Editing a nanobody against the molecular chaperone Tir

The target is the molecular chaperone Tir from Fulvivirga, or possibly one domain of it: MDLNAFMQTYAEEIGGEYSEYDSKTSIIIVPLADDRFQTVLGKLKYSPRFDQLSIEFISKVCLYEPKMNLKALLEENANLNHSRFVISDEYIHVEAASFVDSATEEILKEIIQEVANVADEYEYKLTGEDIH

The starting nanobody, numbered sequentially along its chain, is: QVQLQESGGGLVQAGGSLRLSCAASGYIPSIFRMGWYRQAPGKEREFVAAISKRGRENYADSVKGRFTISRDNAKNTVYLQMNSLKPEDTAVYYCAARVIEDFEVYAYWGQGTQVTVSS

Predicted structure:
């Protein structure tokens, strides 16, 4: 599978955008409801634990704050199919990974959609705690 | 930092045409989508049309077949050709640019241009 060709074609299919950031990093912009968009980073990464090349999908949720219920986020990880909440560089992210050699287009589409939609949903939930 | 300059609004009779322009300046390479929204008095702002960096066009149902969006990449300018105008098209039309900054999507807005369609 040519991952760059897949991501560019998929971005066009969903009405989003694809951009190559550098040799190992690209961006897919996923359209959401109400004319919103969520950025999903795709990073090529060697996995030393499994001795394989993988692609990671990452979307930023929001800045971490000490008031946030991290236990609830860990519990929510069990409800996700491909992805998980993590804290990196002071931000909460949604991340997933797949091995390049075993990835199918259908699985990558599912991953990209879950990462984008969960990140968007929880940005609202975590930053809009005082809803109304 | 993106700045948007709209032009082309005005008064027109029903059935007439107008062409709106929106020129972008500032940090252009981060713009992936430009478009138009409109807001009539007492109503929420609504999507009208947009065009992506690669030329893909999107339209609201209410304007399909009457409005055409286009882009001149050399001038970083988008145009909205509005034909068969109706009184219900009366609104302030805002240009918007969607940009990627720090791996997030942001919107920059113009100041708006009034379009008035008389019956």
């Amino acid at each position: 599978m040519d991952l760059n060709a897949f991501m560019q074609t998929y971005a066009e299919e969903i009405g989003g955008e694809y951009s190559e950031y550098d040799s190992k990093t690209s961006i897919i912009i996923v359209p959401l409801a109400d004319d919103r968009f969520q950025t999903v980073l795709g990073k090529l990464k060697y996995s030393p634990r499994f001795d394989q090349l993988s692609i990671e999908f990452i979307s930023k949720v929001c800045l971490y704050e000490p008031k946030m219920n991290l236990k609830a986020l860990l519990e929510e990880n069990a409800n996700l199919n491909h992805s998980r909440f993590v804290i990196s560089d002071e931000y909460i992210h949604v991340e997933a990974a797949s091995f390049v050699d075993s990835a199918t287009e259908e699985i990558l589409k599912e991953i990209i959609q879950e990462v984008a939609n969960v990140a968007d949903e929880y940005e609202y939930k975590l930053t809009g705690e005082d809803i109304h | 930092q993106v700045q948007l300059q709209e032009s082309g609004g005005g008064l027109v009779q029903a059935g007439g045409s107008l062409r709106l322009s929106c020129a972008a300046s500032g940090y252009i390479p981060s713009i992936f989508r430009m478009g138009w929204y409109r807001q009539a008095p007492g109503k929420e702002r609504e999507f009208v049309a947009a065009i992506s960096k690669r030329g893909r066009e999107n339209y609201a149902d209410s304007v399909k077949g009457r409005f055409t969006i286009s882009r001149d990449n050399a001038k970083n300018t988008v145009y909205l050709q509005m034909n068969s105008l109706k009184p219900e098209d009366t609104a302030v039309y805002y240009c918007a640019a969607r940009v990627i900054e720090d791996f997030e999507v942001y919107a920059y807005w113009g100041q708006g241009t009034q379009v008035t369609v008389s019956s």

All structures and binding outcomes here are predictions, with no experiment behind them.

With lysine in place of Arg33 in CDR1 and asparagine in place of Arg54 in CDR2, the binder is predicted to underperform the starting sequence. The arginines form salt bridges to the target's Asp35 and Glu12, respectively. The variant has no reliable pose, so we can only suspect that the shorter side chains serve these acids less well.

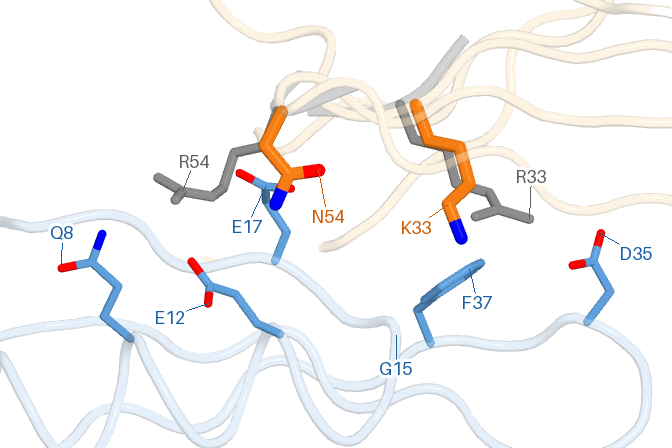
Lysine for Arg33 and asparagine for Arg54 near target Glu12, Glu17, Asp35 and Phe37, with old side chains gray, new ones orange and target residues blue. The close-ups each come from a single predicted structure, whose polar contacts are dashed; the text goes by what most predictions agree on, which may be fewer bonds.

The predicted effect of lysine in place of Phe32, judged against the unchanged parent sequence, is a reduction in binding. This CDR1 ring lies against the target's Glu17, Ile29 and Phe37. The variant cannot be placed with confidence, but a charge would plausibly sit badly on so hydrophobic a patch.

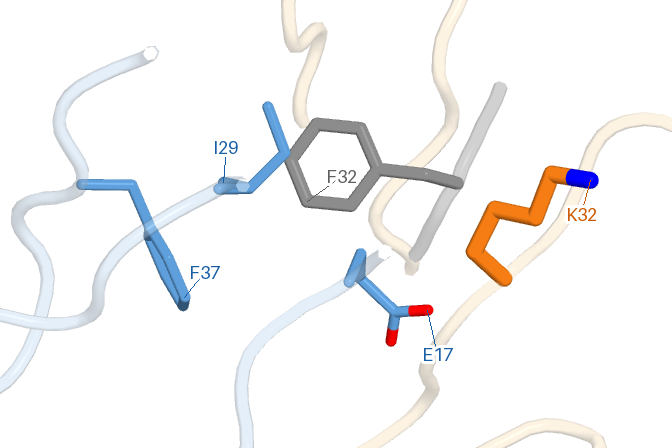
Lysine for Phe32, beside target Glu17, Ile29 and Phe37.

Putting tyrosine in place of Arg56 in CDR2 and isoleucine in place of Asp102 in CDR3 is predicted to hurt binding. Arg56 rests on the target's Gly15 and hydrogen bonds to its Gly16 backbone, while Asp102 only grazes target Lys60. Again the pose is uncertain, and neither edit can be blamed alone.

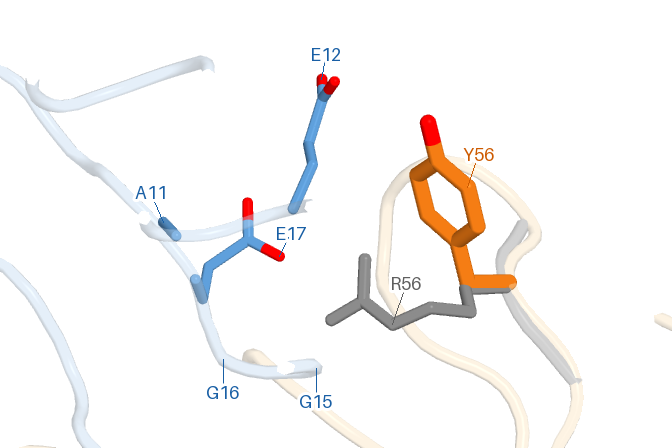
Tyrosine for Arg56, laid onto the parent's pose near target Glu12, Gly15 and Gly16.

With valine in place of Met34 in CDR1 and lysine in place of Tyr106 in CDR3, the binder is predicted to outbind the parent sequence. Neither position makes a lasting contact with the target before or after, so the contacts do not explain the gain. Both edits are carried forward.

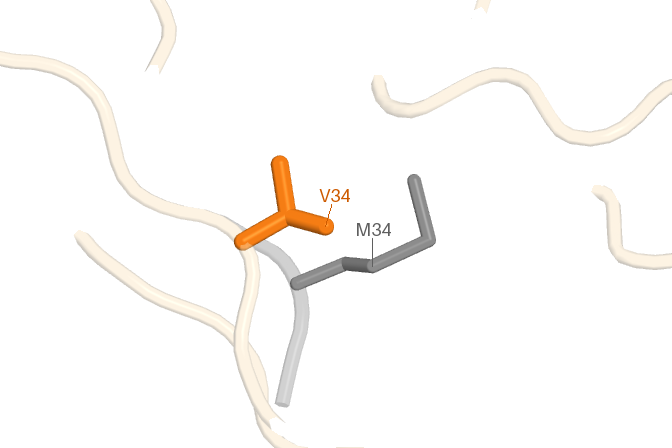
Valine for Met34, with no target residue near enough to draw.

The computed effect of leucine in place of Glu104 in CDR3 is an improvement in binding. The glutamate lies along the target's Lys60 and forms a salt bridge with it, whereas leucine keeps only the packing. The binder's Asp102 now takes over that bridge, and its Ile100 gains contact with target Thr39. The lysine seems well served by separate partners for its hydrocarbon stem and charged tip. Leu104 is kept.

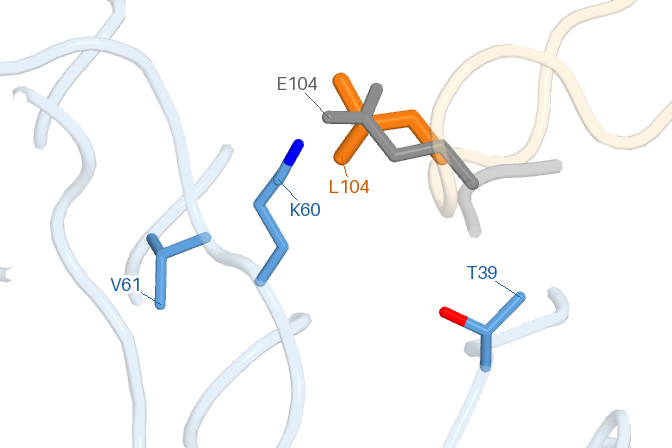
Leucine for Glu104, beside target Thr39, Lys60 and Val61.

Introducing serine in place of Arg54 and valine in place of Ile100 in CDR3 helps predicted binding. In the current parent, Arg54 pairs with the target's Glu12 and Glu17, and serine exchanges those salt bridges for a hydrogen bond to Glu17. Valine preserves the packing on target Ile29 and Thr39, while the binder's Arg98 comes off target Phe37. Smaller side chains may seat more easily, though their contributions cannot be separated. Both join the parent sequence.

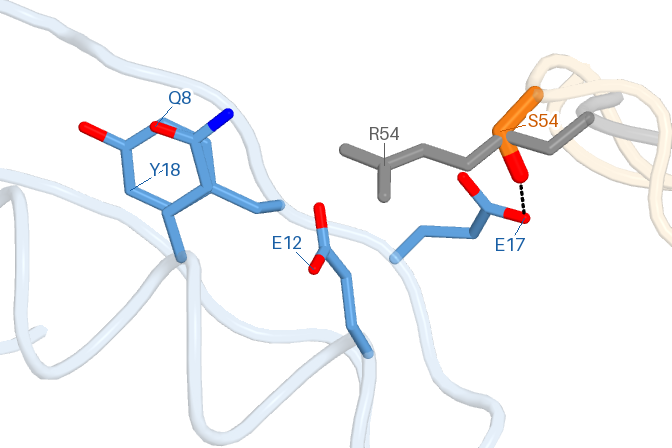
Serine for Arg54, near target Glu12 and Glu17.

With arginine back in place of Ser54 and proline in place of Leu104, the binder is predicted to fall far short of the parent sequence. The edited residues had contacted the target's Glu17 and Lys60, respectively, and no dependable pose shows what replaces this. Since earlier designs accommodate Arg54, proline's constraint on the CDR3 backbone is the likelier cause, though it is not tested alone.

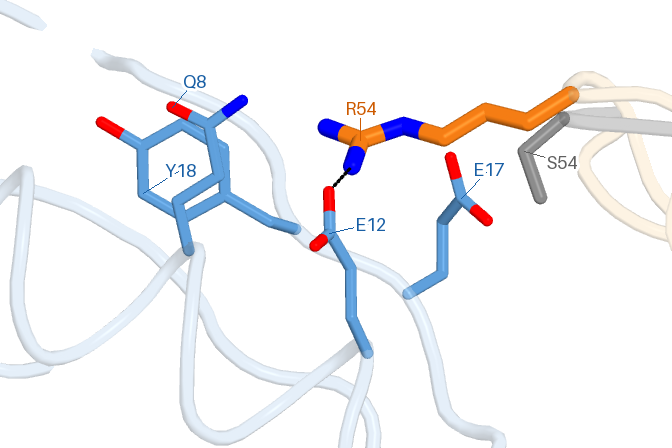
Arginine for Ser54, near target Glu12 and Glu17.

The modelled effect of threonine in place of Arg56 and leucine in place of Phe103 in CDR3 is roughly neutral for binding. Threonine gives up the arginine's contacts with target Gly15 and Gly16 and its salt bridge to Glu17. Leucine keeps the packing on target Ile27 and the backbone hydrogen bond to Thr39, but no longer reaches Leu41. The parent sequence stands.

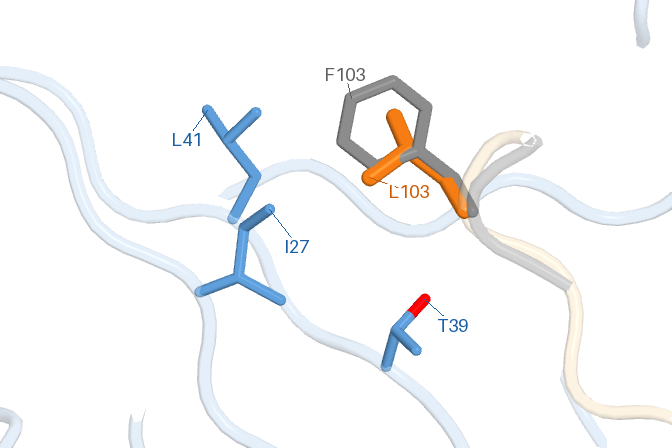
Leucine for Phe103, beside target Ile27, Thr39 and Leu41.

Histidine in place of Arg98 in CDR3 hurts predicted binding. The arginine holds the target's Asp35 by both a salt bridge and a hydrogen bond to its backbone. Histidine loses these and leans on target Phe37 instead, probably because it is too short and too seldom charged to do the same job.

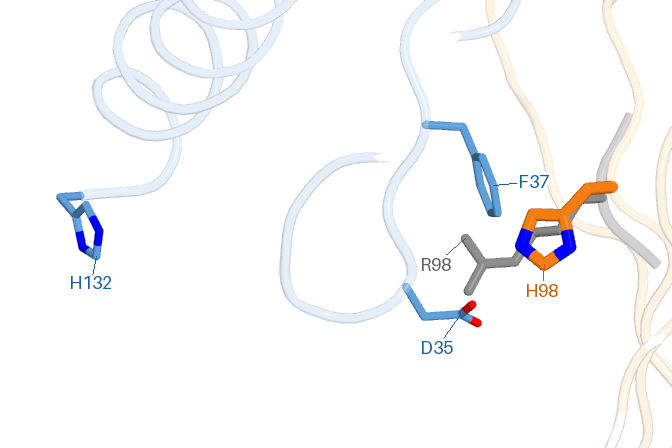
Histidine for Arg98, near target Asp35, Phe37 and His132.

With leucine in place of Phe103 as the only edit, the binder is expected to outbind the parent sequence. Leucine retains the contacts with target Ile27 and Thr39 and trades Leu41 for Lys60. Elsewhere, the binder's Arg56 and Arg98 gain hydrogen bonds to the backbones of target Glu12 and His132, respectively, suggesting a better overall fit. The edit is kept, and it implies that threonine at 56 cancelled this benefit in the earlier pair.

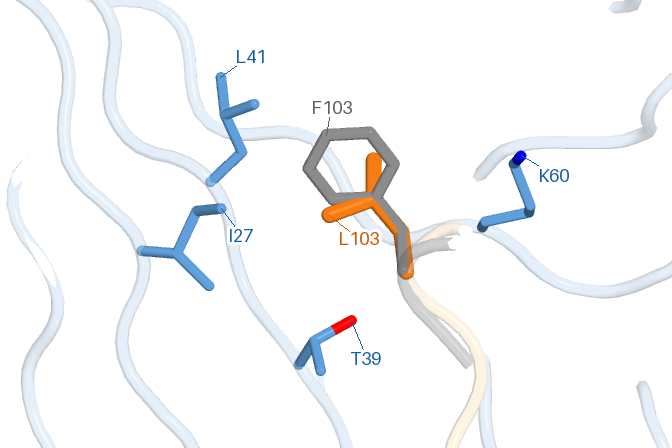
Leucine for Phe103, among target Ile27, Thr39, Leu41 and Lys60.

The predicted effect of alanine in place of Lys53 in CDR2 and tyrosine in place of Arg98 is a reduction in binding. Position 53 only brushes the target's Glu17 either way. Tyrosine hydrogen bonds to target Asp35 and lies against Phe37, but forfeits the salt bridge and the bonds to the Asp35 and His132 backbones. New contacts from the binder's Arg56 and Leu103 do not compensate. Given the histidine result, losing Arg98 is the likely cost.

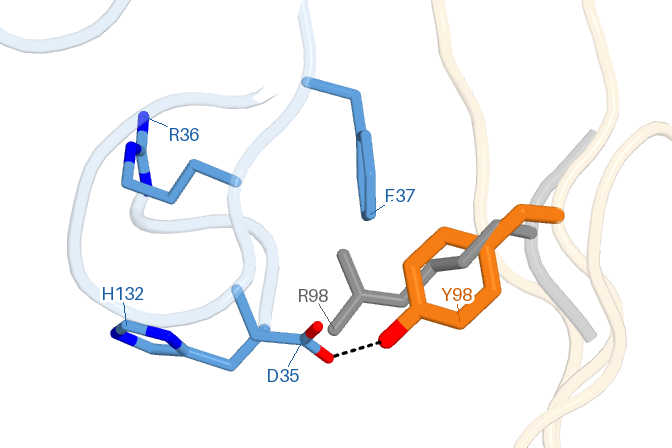
Tyrosine for Arg98, near target Asp35, Phe37 and His132.

Putting leucine in place of Phe32 and tryptophan in place of Leu104 hurts predicted binding severely. Leu32 keeps target Ile29 and picks up Ser19, but loses Glu17 and Phe37, while the tryptophan spreads over target Ile58, Lys60 and His93. The pose shifts, and although other contacts form, the binder's Arg33 and framework Tyr37 both let go of target Asp35. The added surface seems a poor exchange for that polar anchor.

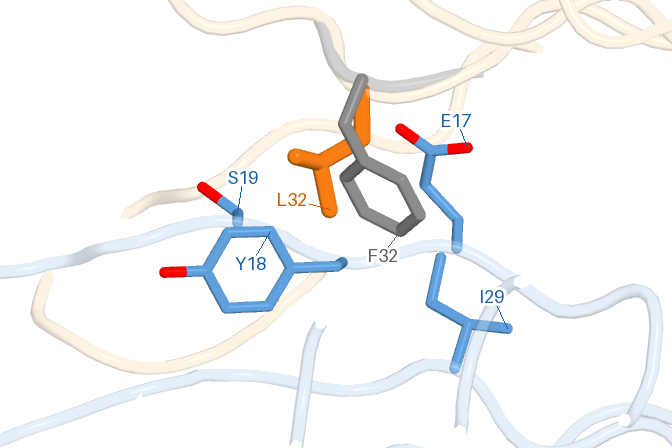
Leucine for Phe32 near target Glu17, Ser19 and Ile29, with the parent laid onto the variant's pose.

With asparagine in place of Arg56 and glutamate in place of Leu104, the binder is predicted to underperform the parent sequence by a wide margin. Asparagine loses the contacts with target Glu12 and Gly15 and scarcely reaches Gly16. Glutamate lies against target Lys60 without recovering its original salt bridge, and the binder's Val105 leaves target Gln38. Both edits may contribute.

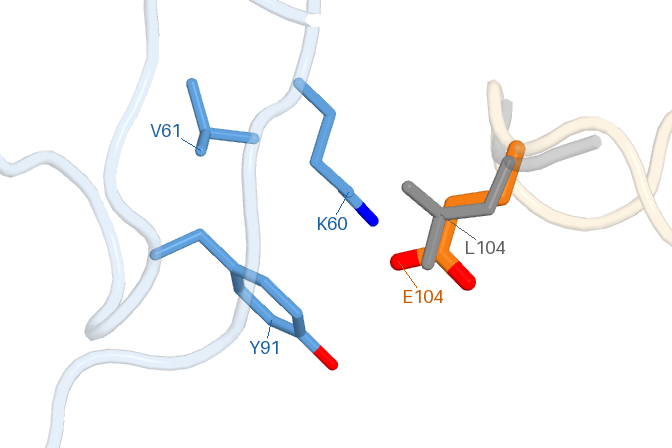
Glutamate for Leu104, near target Lys60, Val61 and Tyr91.

The computed effect of lysine in place of Arg33 and serine in place of Asp102 is weaker binding. Lysine stays on the target's Phe37 but misses the salt bridge to Asp35, so charge alone seems insufficient to make that contact. Serine keeps the backbone hydrogen bond to target Lys60, but loses the salt bridge to it and a hydrogen bond to target Tyr91. Either edit could account for the decline.

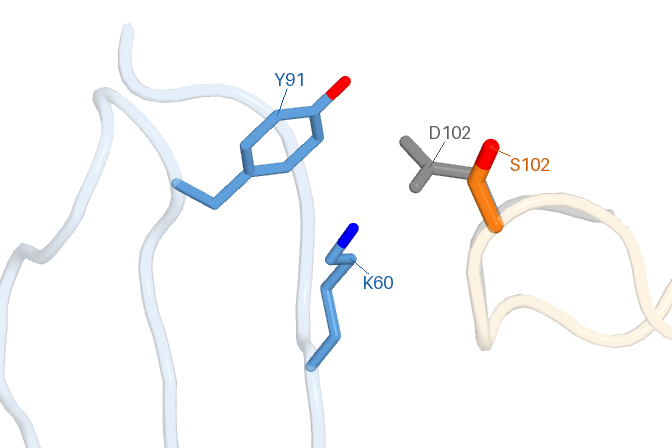
Serine for Asp102, beside target Lys60 and Tyr91.

Introducing threonine in place of Ile28 and serine in place of Pro29 is about neutral for predicted binding. These CDR1 positions have no consistent contact with the target in either form. The binder's Arg56 and Arg98 lose their bonds to the target's Glu12 and His132 backbones, which suggests that those particular bonds are dispensable. The edits are not retained.

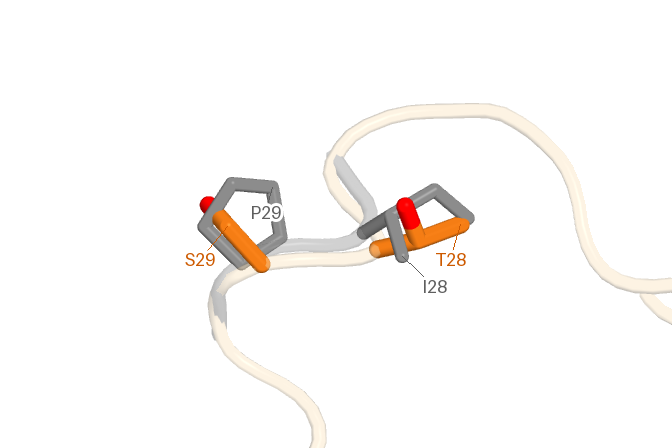
Threonine for Ile28 and serine for Pro29, with no target residue near enough to draw.

With glutamate in place of Leu104 on its own, the binder is expected to bind less well than the parent sequence. Glutamate again touches the target's Lys60 without a salt bridge, and the binder's Tyr37, Arg98 and Val105 lose contacts with target Asp35, His132 and Gln38, respectively. With the binder's Asp102 already paired to the lysine, another acid probably gains little for the water it sheds. The larger drop when asparagine at 56 accompanies this edit also argues for Arg56.

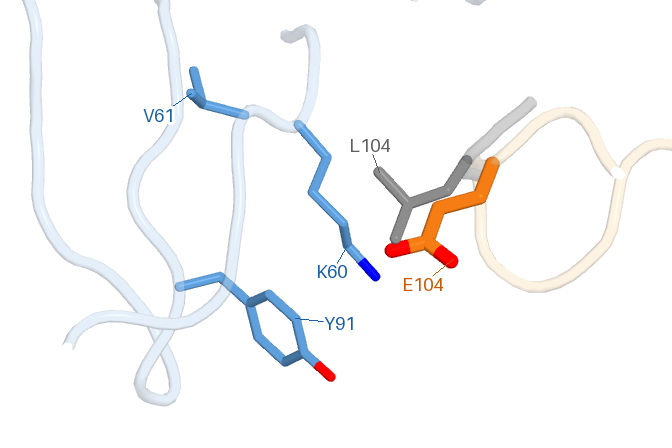
Glutamate for Leu104, beside target Lys60, Val61 and Tyr91.

The predicted effect of valine in place of Leu103 is a large reduction in binding. Valine keeps the backbone hydrogen bond to target Thr39 and the contact with Lys60, but loses Ile27. The binder's Asp102 also loses its backbone bond to that lysine, and its Tyr37 and Arg98 shed contacts. Phenylalanine and leucine both reach Ile27, so valine is probably too short, and its branching next to the backbone may disturb the loop.

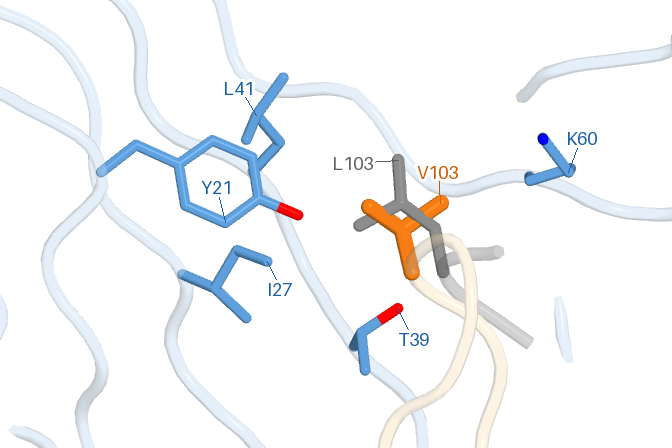
Valine for Leu103, among target Ile27, Thr39, Leu41 and Lys60.

The best design carries Val34, Ser54, Val100, Leu103, Leu104 and Lys106. It has a confidently modelled interface and is predicted to bind far better than the starting nanobody: QVQLQESGGGLVQAGGSLRLSCAASGYIPSIFRVGWYRQAPGKEREFVAAISKSGRENYADSVKGRFTISRDNAKNTVYLQMNSLKPEDTAVYYCAARVVEDLLVKAYWGQGTQVTVSS

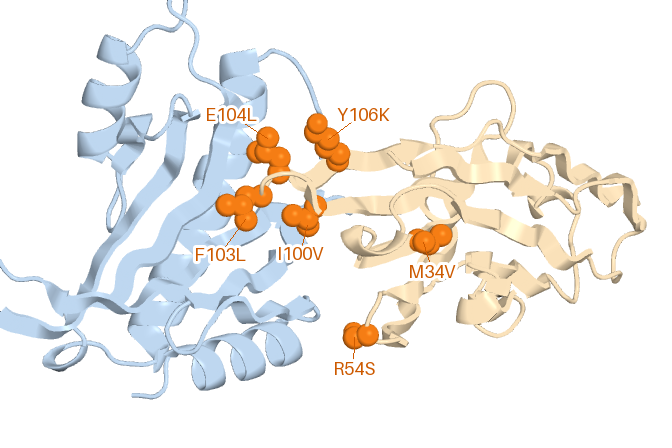
The final complex, with the target pale blue, the binder pale orange and the side chains that differ from the start as orange spheres.

The predictions favor a binder that surrounds the target's Asp35 with Arg33, Tyr37 and Arg98, and sets Phe32 on the neighboring target patch of Ile29 and Phe37. In CDR2, they favor serines at 52 and 54 hydrogen bonding to target Glu17, with the long Arg56 reaching the target backbone around Gly15. CDR3 does best with medium-sized hydrophobic side chains: valines at 100 and 105, a leucine at 103 that reaches target Ile27, and a leucine at 104 along target Lys60, whose charge is met by the binder's Asp102.

The edits to avoid are lysine at 32, a ring in place of Arg98, valine at 103 and glutamate at 104. Proline or tryptophan at 104 and replacements for Arg33, Arg56 or Asp102 also look unfavorable, although that evidence comes only from paired edits.